Side-chain changes in a nanobody against an RNA-binding S4 domain-containing protein

Target, an RNA-binding S4 domain-containing protein: MSTRIDAWVWSVRLFKTRSAAAEACRAGHVKLNDATVKPAQAVSVGDTVRAWVNHREYVYEVTALVSKRVGAPVARQCYIDHSPPPPSKELLSSIPQRDRGAGRPTKKERRETDRLRGRA

Starting nanobody, numbered sequentially along the chain: QVQLQESGGGLVQPGGSLRLSCAASGRNLSRYARSWFRQAPGKEREFVAVAVSSRKPPFYADSVQGRFTVSRDDAKNTVYLQMNSLKPEDTAVYYCAISQYLMDSENVDYWGQGTQVTVSA

All structures and binding outcomes described here were predicted by computation, not measured.

For the first mutant, V52H with L102Y, predicted binding was far worse than for the starting design, which remained the parent. Binder V52, in CDR2, had rested against target T63. Binder L102, in CDR3, had touched target A64, Q77 and C78 while hydrogen bonding to L65, backbone to backbone. The mutant could not be placed reliably, perhaps because one or both rings were too bulky.

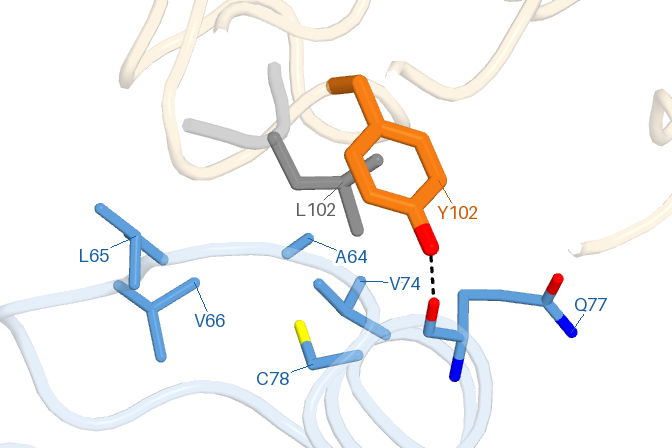
L102Y is shown with the old side chain in gray, the new one in orange, and target residues including A64, Q77 and C78 in blue. Dashes in these pictures mark polar contacts in a single prediction; the text follows the consensus of the predictions, so the two can differ.

The mutant combining R31H, K56V, F59S and L102V was predicted to engage the target far less strongly than the parent, and had no dependable binding position. Binder K56 had hydrogen bonded to the target backbone at R76 and Y79, and F59 had covered target P73, V74 and Q77. Smaller side chains plausibly gave up these contacts, but the blame could not be assigned to one change.

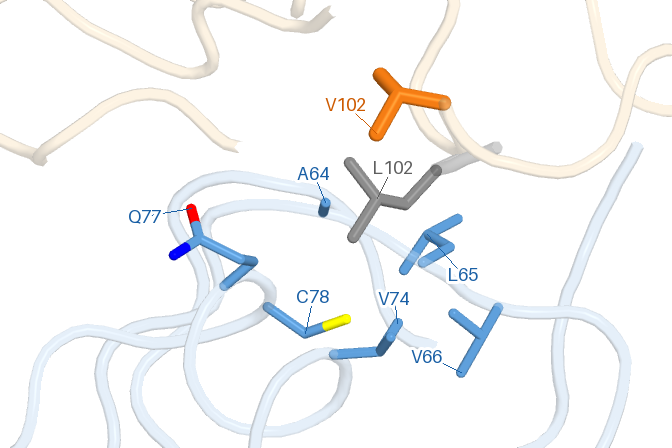
L102V is overlaid on the parent's pose near target A64, Q77 and C78.

The verdict on Y101S with N107L was greatly reduced predicted binding, with no credible complex. In CDR3, Y101 had lain against target M1, L65 and V66 and hydrogen bonded to T3, whereas N107 had only grazed target M1 and S67. Losing the ring seemed the likelier cause.

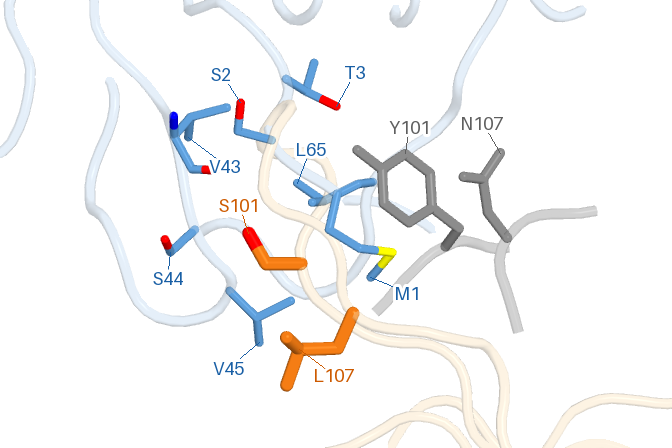
Y101S and N107L are overlaid on the parent's pose near target M1, T3 and L65.

Next came D104S, which badly hurt predicted binding and left the nanobody's placement uncertain. This CDR3 aspartate had hydrogen bonded to target S67. Serine, shorter and uncharged, may have failed to keep that bond or to support the loop's shape.

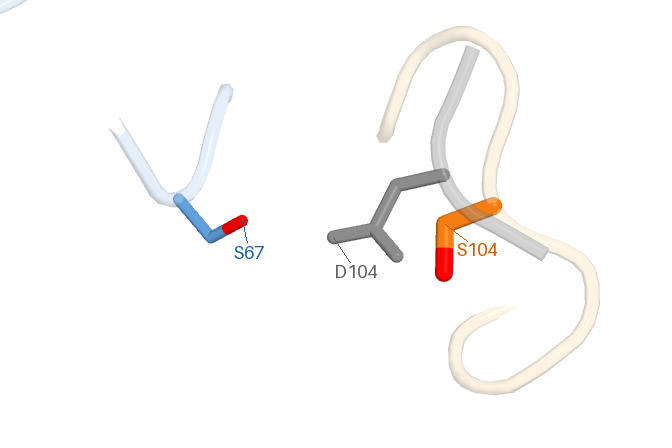
D104S is shown beside target S67.

The Y101W change seemed to hurt severely in the prediction, and no convincing complex emerged. Tryptophan is aromatic too, but its larger ring system may not have fitted against target M1, L65 and V66, and it lacks the hydroxyl that could reach target T3.

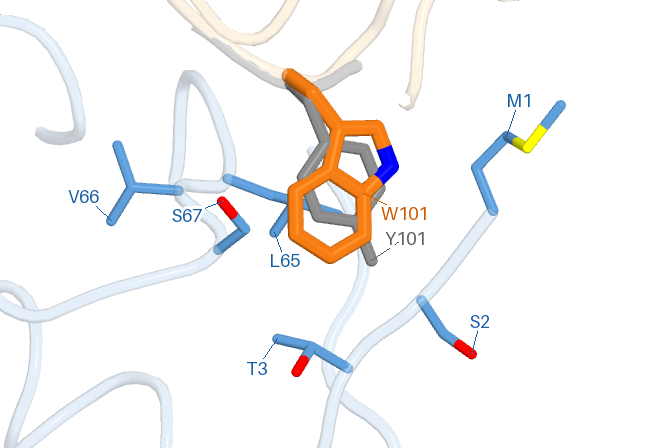
Y101W is shown among target M1, T3, L65 and V66.

For the K56Q mutant, the interface was predicted to bind better. Glutamine kept this CDR2 position's packing against target T63 and I80 and its bonds to the R76 and Y79 backbone, and added hydrogen bonds to T63 and the Q77 backbone. Binder V52 and P57 also gained contacts with target Q77. An amide both donates and accepts hydrogen bonds, which probably suited this site better than lysine, a donor only. This mutant became the parent.

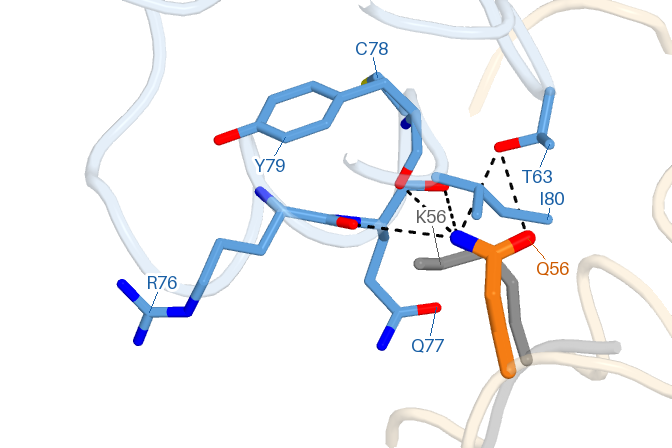
K56Q is shown with target T63, R76, Q77, Y79 and I80.

The R31Y and Y101R mutant was expected to engage the target far less strongly than the new parent, and its position was unresolved. R31, in CDR1, had only brushed target V45 and G46. Suspicion therefore fell mainly on placing a flexible, charged arginine against the nonpolar target L65 and V66.

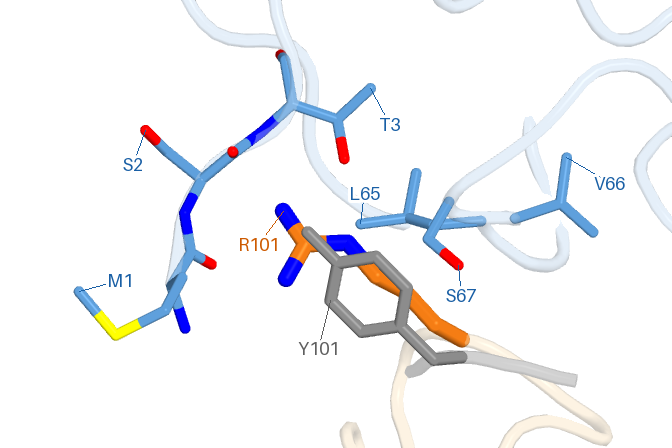
Y101R is superimposed on the parent's pose near target T3, L65 and V66.

The computed verdict on S53Y with L102K was much weaker binding, without a trustworthy placement. Binder S53 had made no consistent contact, while L102 had nestled against target A64 and Q77. Burying a lysine there was probably costly, though the new tyrosine might also have disturbed CDR2.

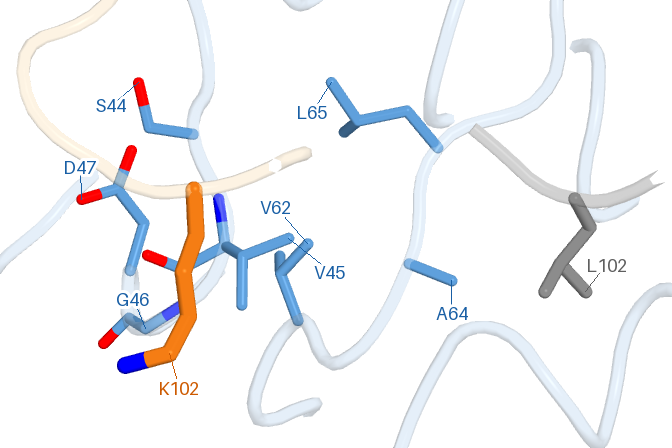
L102K is superimposed on the parent's pose near target V45, A64 and L65.

Then came V52Y, which sharply hurt predicted binding. Valine had fitted against target T63 and Q77, and with tyrosine no reliable complex was found. This suggested too little room for a large ring.

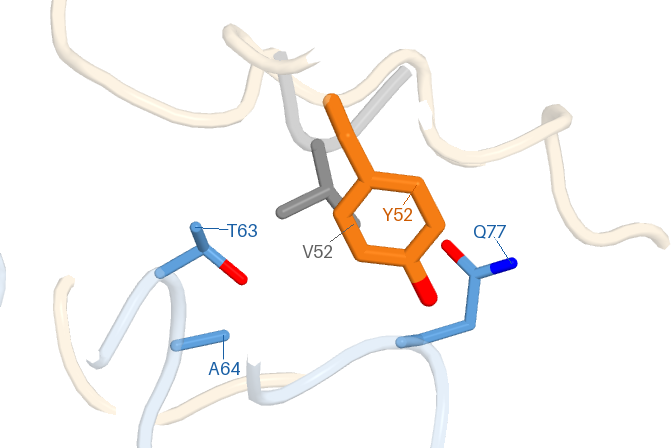
V52Y is overlaid on the parent's pose beside target T63, A64 and Q77.

The Q100R and Y101K changes together seemed to hurt greatly, leaving the predicted arrangement in doubt. Q100, in CDR3, had packed against target V45 and L65 and hydrogen bonded to the backbone of each. Either change could have mattered, but position 101 had again lost its ring.

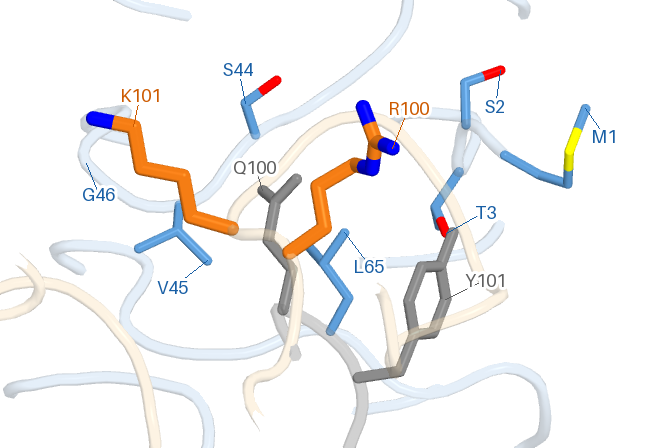
Q100R and Y101K are overlaid on the parent's pose near target T3, V45 and L65.

For the Y101F mutant, modelled binding was worse. Phenylalanine stayed against target L65 and V66 and also touched M1 and S67, but the hydrogen bond to T3 disappeared. The loss was milder than with tryptophan, suggesting that a ring of this size preserved the fit while the hydroxyl added something useful.

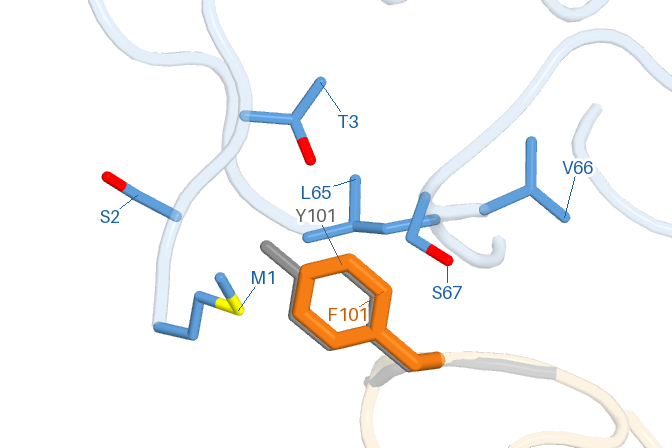
Y101F is shown with target M1, T3, L65, V66 and S67.

The mutant combining S54T, Y101F, L102I and N107K was predicted to engage the target more strongly than the parent. F101 spread across target M1, S2, L65, V66 and S67. I102 kept the backbone bond to target L65 and the contact with A64, and exchanged Q77 for V66 and C78. K107 settled against target M1 and S67, while T54 made no steady contact and Q100 lost its bond to target V45. Since Y101F alone had been unfavorable, its companions apparently compensated, perhaps by repacking CDR3. All four changes were carried forward.

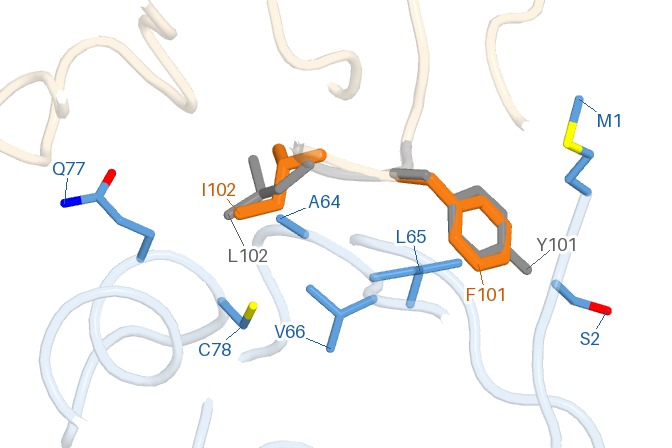
Y101F and L102I are shown with target M1, A64, L65, V66 and C78.

The verdict on V52I with V108I was essentially unchanged predicted binding, so the parent stayed. I52 touched the same target residues as valine, T63, A64 and Q77, and I108 had no lasting contact. Binder Q100 regained its bond to target V45, but binder Q56 and P57 lost bonds to target R76 and Q77, so gains and losses may have cancelled.

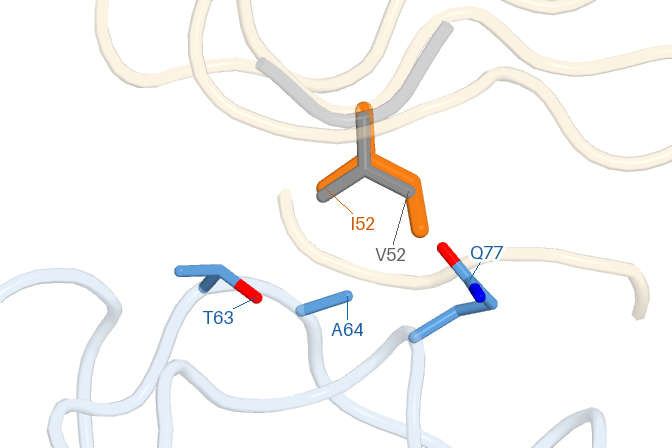
V52I is shown beside target T63, A64 and Q77.

Next were R55E and F59G, which together hurt predicted binding badly. In CDR2, R55 had formed a salt bridge with target E61 and leaned on I80. Glutamate lost the bridge and was presumably repelled by E61. Glycine gave up the ring's coverage of target P73 and V74 and scarcely reached Q77. Either loss could have contributed.

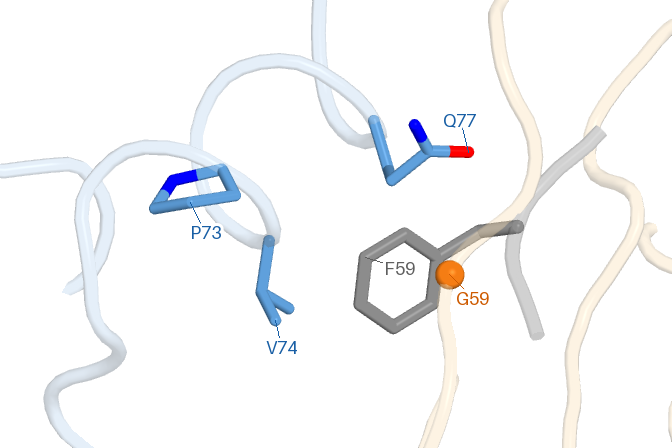
F59G is shown against target P73, V74 and Q77.

The A33L and Q100R changes seemed to help in the prediction, and both were kept. L33, in CDR1, reached target A64, where alanine had made no steady contact. R100 retained glutamine's packing on target V45 and L65 and the backbone bond to L65. Binder I102 gained contacts with target V74 and Q77, although a few contacts elsewhere lapsed. Added nonpolar packing was a plausible explanation, but neither change was tested alone.

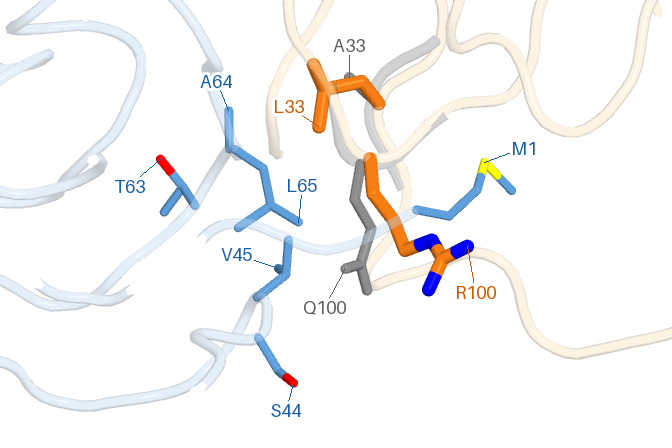
A33L and Q100R are shown with target V45, A64 and L65.

This last mutant was the best overall, with a confidently modelled interface and far better predicted binding than the start. It carried A33L, S54T, K56Q, Q100R, Y101F, L102I and N107K.

Final nanobody: QVQLQESGGGLVQPGGSLRLSCAASGRNLSRYLRSWFRQAPGKEREFVAVAVSTRQPPFYADSVQGRFTVSRDDAKNTVYLQMNSLKPEDTAVYYCAISRFIMDSEKVDYWGQGTQVTVSA

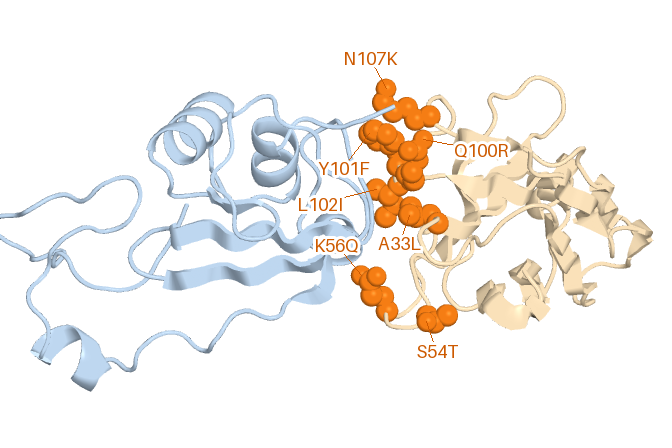
The final complex is shown with the target in pale blue, the binder in pale orange and the changed side chains as orange spheres.

Overall, the predictions favored an interface carried by CDR2 and CDR3. In CDR3, positions 100 and 102 bonded to the backbone of target L65, with leucine or isoleucine suiting 102. Position 101 called for tyrosine, or phenylalanine alongside its companion changes, and M103 lay against target V74. In CDR2, the favored residues were valine or isoleucine at 52, arginine at 55 facing target E61, glutamine at 56 bonding to target T63 and nearby backbone, and phenylalanine at 59 on the target helix. Leucine at 33 and arginine at 100 were favored as a pair.

The predictions argued against tyrosine at 52, tryptophan at 101 and serine at 104. With less certainty, since these came in combinations, they also argued against removing the rings at 59 and 101, reversing the charge at 55, and putting a ring or a charge at 102.